Minibinder design review: a DUF424 family protein

The target is a DUF424 family protein from the TACK group.

Target sequence: MTEEKKYIVRVISAPHYKIVNVCDEEVFGLTLEEGGLVIRISKEFYEGERVGEDELLKILKESSIINLTGERCVSLAINRGFAHKDAVKKVKSVPFLMIFKFTRW

Starting binder: SDRQLDLLFELITYLAEKMGDAEISKEEFQDLVQEGIDEIAEDEEDREDLKEIKKVIKEILKKLSFSQKTVKWLVLYQLRQELTVYFKNN

This is the structural model for those sequences.
Amino acid sequence: MTEEKKYIVRVISAPHYKIVNVCDEEVFGLTLEEGGLVIRISKEFYEGERVGEDELLKILKESSIINLTGERCVSLAINRGFAHKDAVKKVKSVPFLMIFKFTRW
Amino acid sequence: SDRQLDLLFELITYLAEKMGDAEISKEEFQDLVQEGIDEIAEDEEDREDLKEIKKVIKEILKKLSFSQKTVKWLVLYQLRQELTVYFKNN
């Protein structure tokens, strides 16, 4: 038995697309600032189901557009081939990643 | 609404592709939004929904970046989150 830290996942389904917001449990509620821009990993946008790694991977496979915030979920996505490391952006050492699977442009 | 969410996802994908890593003025960003609307809309119903999305984008941009004159990837990241919640709730 291993203690596994959770991810917070919010799934929003549209008729033809599934969008998911993911953050590491440990970054939930943080406020980050870069320049004059303030980003809140707020309850309003990130409140969702707490899931383990296996469930997160299933959700990522089913999703069309994915927002990820945090070292663990971003590293997982890259290591499992959902995105390339060059697409990762950071704010105060917290990584952010947007994945678009079915772009036409 | 569900239909608005589909159109929002199409628009956000368009914006992300066209911007890449660029940092553009708010005025250039609004022009890009209109270009995306013109590419995505298939009828007047689409166009009306996309106009509402554009209006909400403008309001959110005023809130997110009142001290900023430009739009970059982090602004787009935040816009997607706020717009999705807004149109899910409406």
């Amino acid at each position: 038995m291993t203690e596994e830290k959770k991810y917070i996942v919010r799934v929003i389904s549209a008729p033809h697309y599934k969008i998911v917001n993911v953050c590491d449990e440990e970054v939930f509620g943080l406020t980050l600032e870069e320049g004059g821009l303030v980003i809140r990993i707020s309850k309003e946008f990130y409140e969702g189901e707490r899931v383990g790694e296996d469930e997160l991977l299933k959700i990522l496979k089913e999703s069309s557009i994915i927002n990820l915030t945090g070292e663990r979920c971003v590293s997982l996505a890259i290591n499992r081939g959902f995105a390339h490391k060059d697409a990762v952006k950071k704010v105060k050492s917290v990584p952010f990643l947007m994945i678009f699977k079915f772009t036409r442009w | 609404s569900d239909r608005q969410l589909d159109l929002l996802f199409e628009l956000i994908t368009y914006l992300a592709e066209k911007m890449g890593d660029a940092e553009i003025s708010k005025e250039e960003f609004q022009d890009l939004v209109q270009e995306g609307i013109d590419e995505i809309a298939e009828d007047e119903e689409d166009r009306e929904d996309l106009k509402e999305i554009k209006k909400v984008i403008k309001e959110i941009l005023k809130k997110l970046s009142f001290s900023q004159k430009t739009v970059k990837w982090l602004v787009l990241y935040q816009l997607r989150q706020e717009l999705t919640v807004y149109f899910k709730n409406n």

All structures here, and all gains, losses and neutral effects, are computational estimates rather than measurements.

1. When you put p.Val85Ile into the binder, predicted affinity holds. Both side chains rest against target Phe45 from binder helix 4, and the extra carbon finds no new partner. The starting design remains the parent.

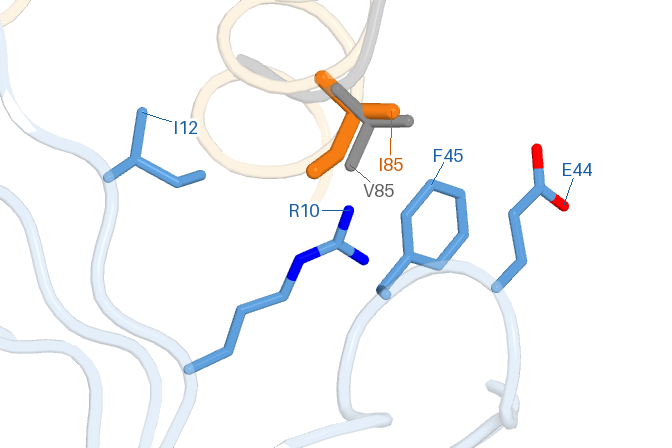
The p.Val85Ile edit near target Glu44 and Phe45, with the old side chain in gray, the new one in orange and target residues in blue. Only one of the repeated predictions is pictured each time, with dashes for its possible hydrogen bonds; the text follows the consensus of the predictions, so the two can differ.

2. The predicted effect of p.Leu5Tyr on binding is a reduction. In helix 1, leucine skims target Ile12, Ser13 and Ala14, while tyrosine grazes only Ala14. Binder Tyr77 also loses its hydrogen bond to the target Leu68 backbone. The ring may fit this edge poorly, and the edit is dropped.

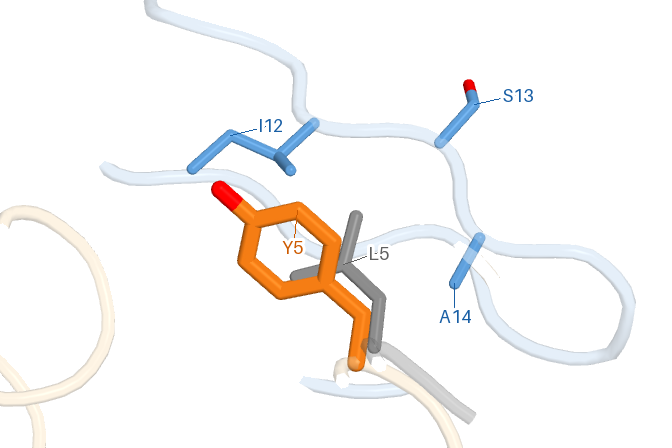
The p.Leu5Tyr edit beside target Ile12, Ser13 and Ala14.

3. When p.Asp2Gln + p.Glu10Val + p.Lys88Phe is applied, binding is expected to weaken sharply. No reliable pose emerges. In the parent, binder Asp2 touches target Pro15, Lys88 touches target Ile12, and Glu10 hydrogen-bonds to target Tyr17 and pairs with target Arg104. Valine cannot make those polar bonds, but the loss cannot be assigned to one edit.

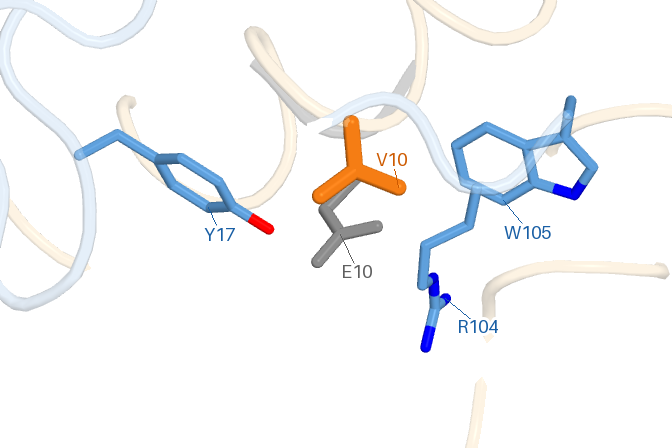
The p.Glu10Val edit, overlaid on the parent's pose, with target Tyr17, Arg104 and Trp105.

4. The p.Leu76Phe variant is predicted to perform better than the parent. This helix 4 position still meets target Met98, and binder Trp73 now joins it there, although binder Tyr77 loses its bond to the target Leu68 backbone. Aromatic rings pack well around methionine's polarizable sulfur, a plausible source of the gain. This design becomes the parent.

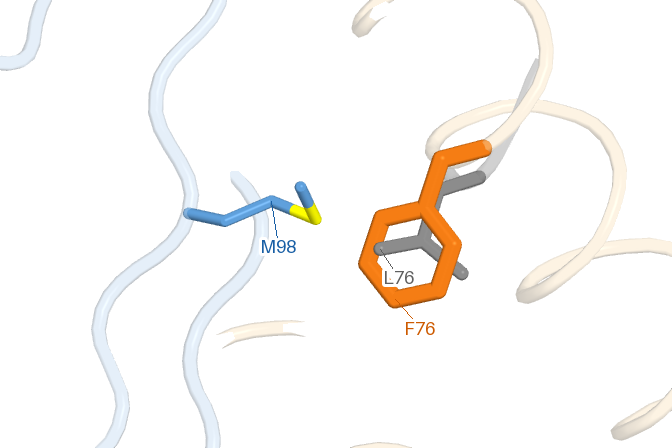
The p.Leu76Phe edit against target Met98.

5. With p.Tyr14Val + p.Ile40Ala in the binder, predicted affinity falls. The original residues, on helices 1 and 2, both contact target Trp105, and neither shorter replacement holds on to it. Binder Glu39 also leaves that indole, and binder Glu10 loses its salt bridge to target Arg104. The target's C-terminal tail seems to need larger side chains around it, and the parent stays.

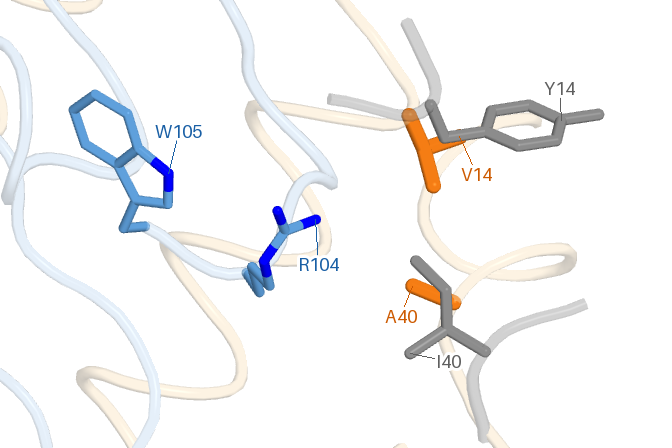
The p.Tyr14Val + p.Ile40Ala edits near target Arg104 and Trp105.

6. Judged against the parent, p.Asp2Pro + p.Glu17Thr + p.Glu82Asn brings a large reduction in predicted binding. The three acidic residues being replaced lie against target Pro15, Trp105 and Phe45, respectively. The variant cannot be placed with confidence, so its contacts offer no explanation.

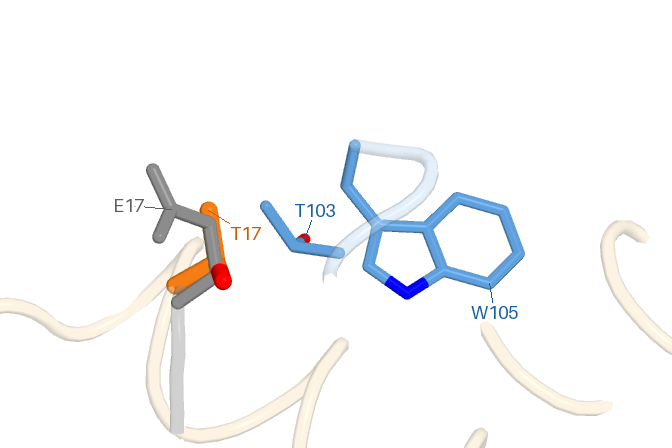
The p.Glu17Thr edit, superimposed on the parent's pose, with target Thr103 and Trp105.

7. Under p.Tyr14Met + p.Glu17Tyr + p.Gln78Val, modelled binding weakens greatly. In the parent, binder Tyr14 and Glu17 flank target Trp105, while binder Gln78 brushes target Ile39 and Phe45. There is again no dependable pose. Reshaping the surface around the tryptophan may contribute, but no edit is isolated.

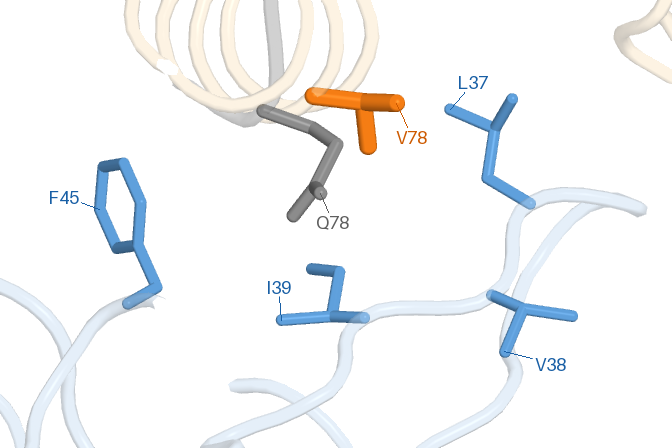
The p.Gln78Val edit near target Leu37, Ile39 and Phe45.

8. The p.Tyr77His + p.Arg80Gln variant is predicted to outperform the parent. In helix 4, histidine keeps tyrosine's packing on target Phe96 and Met98 but gives up hydrogen bonds to target Tyr46 and Thr69. Glutamine keeps arginine's bond to target Asn67 and loses the one to target Asn21. Binder Trp73 gains target Val91. Smaller polar residues may let the helix sit more comfortably, even with hydrogen bonds lost. Both edits carry forward.

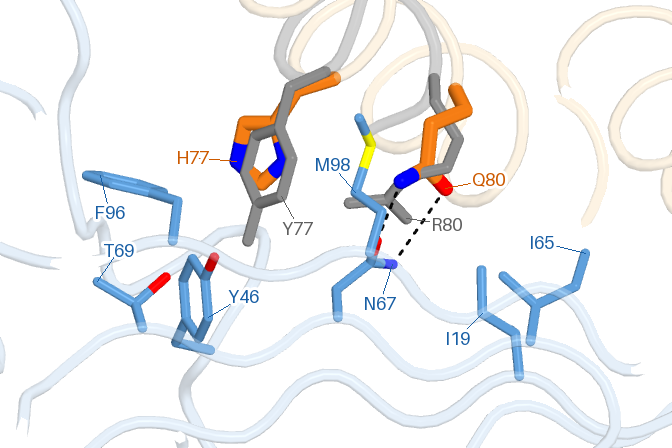
The p.Tyr77His + p.Arg80Gln edits among target Tyr46, Asn67, Phe96 and Met98.

9. When you introduce p.Ala16Gly + p.Val85Ile + p.Lys88Leu, predicted affinity stays about level. Glycine nearly loses alanine's contact with target Phe100, and isoleucine keeps valine's with target Glu44 and Phe45. Leucine still meets target Ile12 while removing a positive charge near target Arg10. That relief might offset the lost packing. None of these edits is kept.

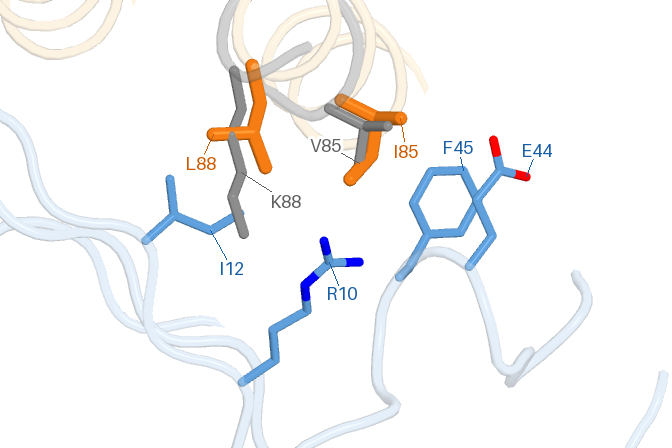
The p.Val85Ile + p.Lys88Leu edits by target Arg10, Ile12, Glu44 and Phe45.

10. The computed effect of p.Glu17Leu + p.Phe76Met is a large reduction in binding. Leucine reaches target Phe102 and Trp105, where this parent's glutamate has no stable partner, and methionine stays on target Met98. However, binder Glu10 loses its hydrogen bond to target Tyr17, and binder Asp21 its salt bridge to target Lys89. The new hydrophobic contacts may disturb the seating of helix 1, and losing the ring at binder position 76 may also cost.

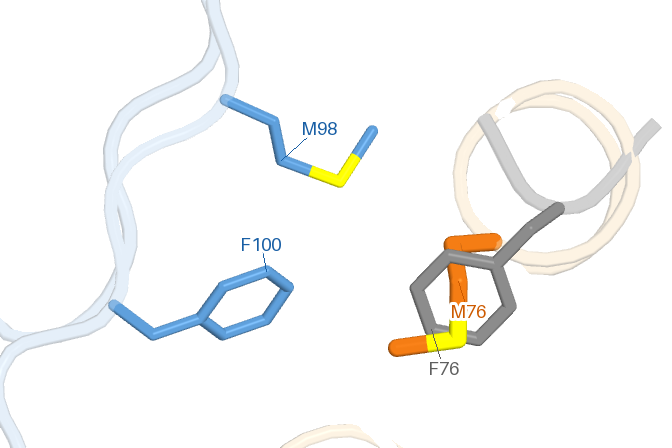
The p.Phe76Met edit with target Met98 and Phe100.

11. When p.Leu5Tyr + p.Asp6Glu is applied, binding should weaken, according to the prediction. Tyrosine now settles on target Ile12. Glutamate preserves aspartate's packing along target Pro15, His16 and Tyr17 and its hydrogen bonds to His16, while binder Gln81 loses its bond to target Tyr46. The tyrosine edit is unfavorable alone in design 2, making it the likelier cause.

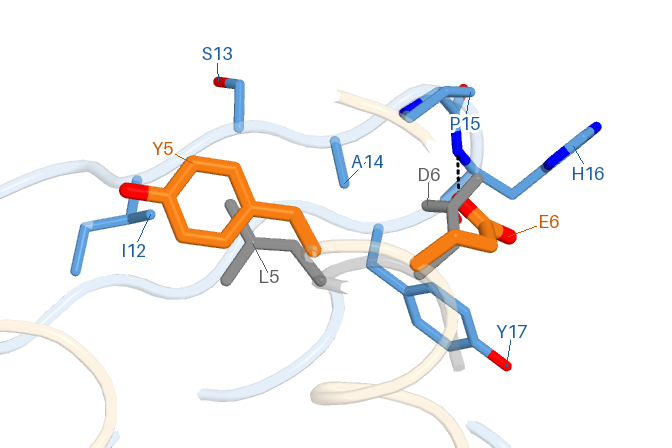
The p.Leu5Tyr + p.Asp6Glu edits along target Ile12 to Tyr17.

12. The p.Glu10Trp variant is predicted to perform on par with the parent. Tryptophan packs against target Tyr17 without glutamate's hydrogen bond, so aromatic contact may substitute for polar contact here. Elsewhere, binder Gln81 trades target Tyr46 for Asn21. The parent is unchanged.

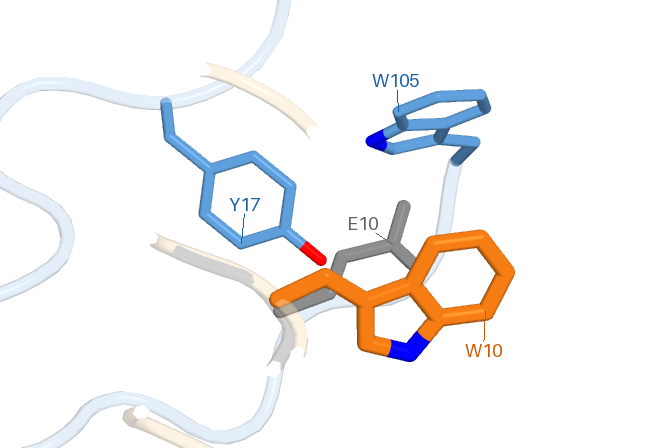
The p.Glu10Trp edit near target Tyr17 and Trp105.

13. With p.His77Asn in the binder, predicted affinity holds. Asparagine keeps target Met98 but no longer reaches target Phe96, and binder Gln81 shifts toward target Asn21 and Asn67. A ring appears dispensable at this position, though histidine stays.

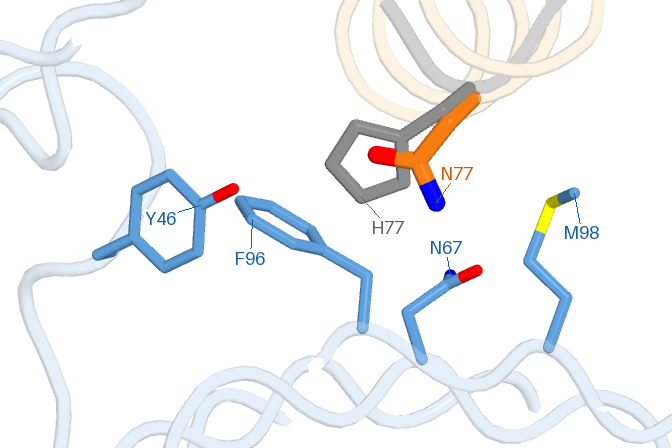
The p.His77Asn edit among target Tyr46, Asn67, Phe96 and Met98.

14. The predicted effect of p.Asp2Glu is neutral. Either acid, at the start of helix 1, touches target Pro15, and the longer side chain gains nothing. Aspartate is retained.

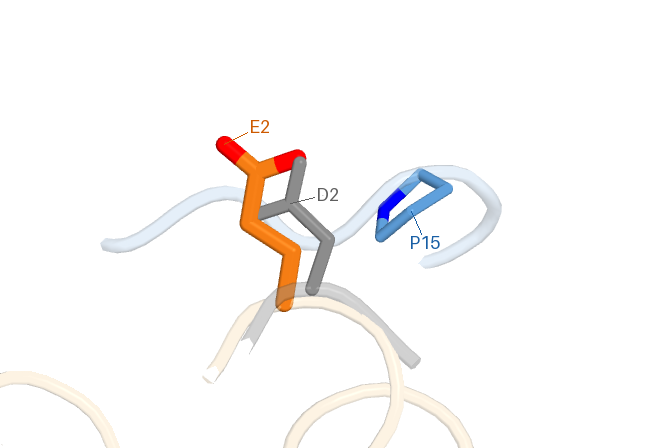
The p.Asp2Glu edit beside target Pro15.

15. When p.Ala16Val is applied, binding is expected to weaken substantially. Valine adds target Phe102 to alanine's contact with Phe100, but helix 1 loses ground elsewhere: binder Phe9 leaves target Ala14, binder Glu10 loses its bond to target Tyr17, and binder Tyr14 leaves target Trp105. A branched side chain probably crowds a spot that suits a methyl group, and valine is also a poorer helix former.

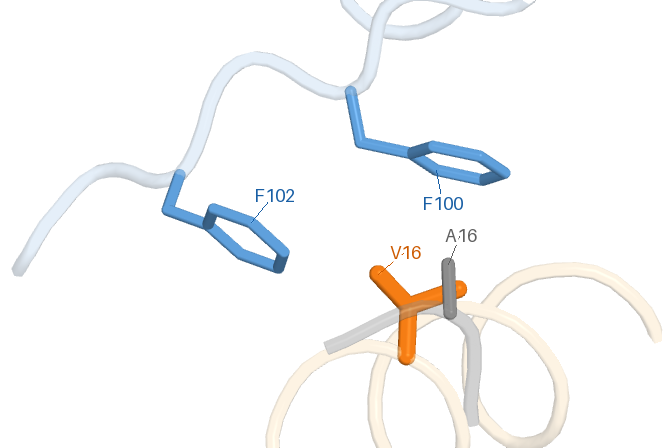
The p.Ala16Val edit against target Phe100 and Phe102.

16. The p.Ser67Pro + p.Thr84Val + p.Val85Ile variant is predicted to bind better than the parent. Binder position 67 lies in a loop and has no lasting target contact before or after. Valine replaces threonine's hydroxyl with a methyl and extends from target Ile12 to Ile19, while isoleucine stays on target Phe45. The nonpolar match at binder position 84 is a plausible cause, since p.Val85Ile alone is neutral in design 1, but proline could also stiffen the loop. All three edits carry forward.

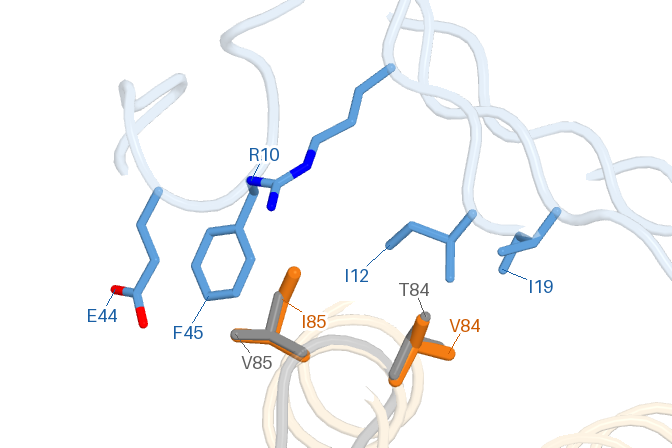
The p.Thr84Val + p.Val85Ile edits near target Ile12, Ile19 and Phe45.

17. When you put p.Ile12Val + p.Glu17Gly + p.Phe76Ile into the binder, predicted affinity falls steeply. Valine keeps target Phe100 but loses target Ile65, glycine scarcely reaches target Trp105, and isoleucine lets go of target Met98. All three edits shrink a side chain and thin the packing, and glycine may also loosen helix 1. The parent stays.

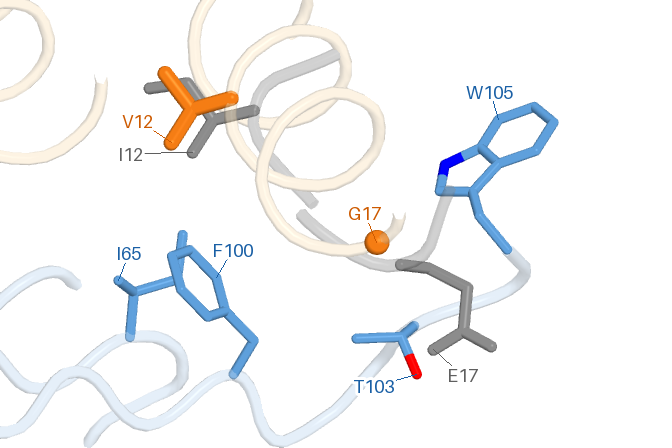
The p.Ile12Val + p.Glu17Gly edits with target Ile65, Phe100 and Trp105.

18. Against the parent, the predicted effect of p.Asp6Tyr is a reduction in binding. Tyrosine still lies along target Pro15, His16 and Tyr17, but it loses aspartate's hydrogen bonds to the backbone and side chain of His16. Binder Phe9 and Ile12 also leave target Ile65. This loop seems to need a well-placed hydrogen-bond acceptor more than a large ring.

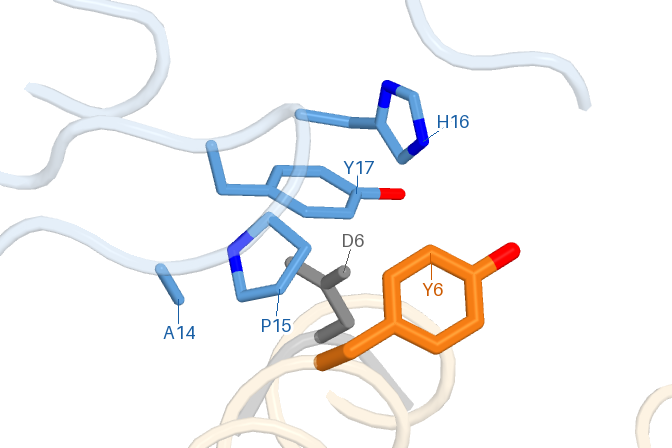
The p.Asp6Tyr edit beside target Pro15, His16 and Tyr17.

The best overall is design 16, which is predicted to bind far better than the start and has a confidently modelled interface. It carries p.Ser67Pro + p.Leu76Phe + p.Tyr77His + p.Arg80Gln + p.Thr84Val + p.Val85Ile.

Final binder: SDRQLDLLFELITYLAEKMGDAEISKEEFQDLVQEGIDEIAEDEEDREDLKEIKKVIKEILKKLSFPQKTVKWLVFHQLQQELVIYFKNN

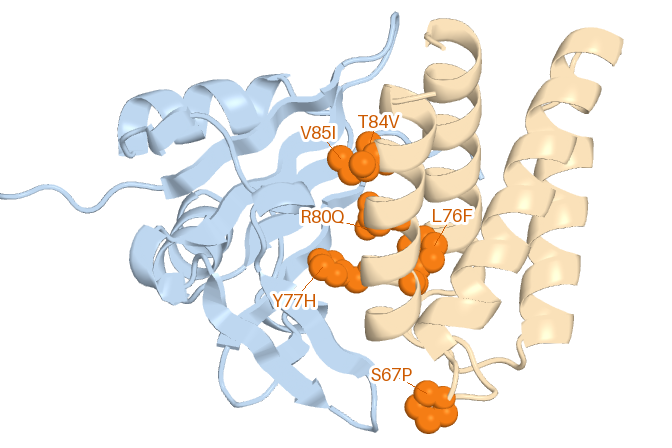
The final complex, with the target in pale blue, the binder in pale orange and side chains that differ from the start as orange spheres.

The predictions favor a binder whose helices 1 and 4 carry the interface. On helix 4, they favor aromatic Trp73 and Phe76 around target Met98, modest polar residues at binder positions 77 and 80 near target Met98 and Asn67, and branched nonpolar residues at 84 and 85 facing target Ile12, Ile19 and Phe45. Support for the choices at 77, 80 and 84 comes mainly from combined edits.

On helix 1, they favor an acid at position 6 for target His16, hydrophobic Phe9 and Ile12 against target Ile65, and a small residue at 16 against target Phe100. Binder Tyr14 and Ile40 are worth keeping around target Trp105, while binder position 10 accepts glutamate or tryptophan. The predictions argue against tyrosine at binder positions 5 and 6, valine at 16, and trimming the side chains around target Trp105. Every design that replaces binder Glu17 fares far worse in prediction, though always alongside other edits.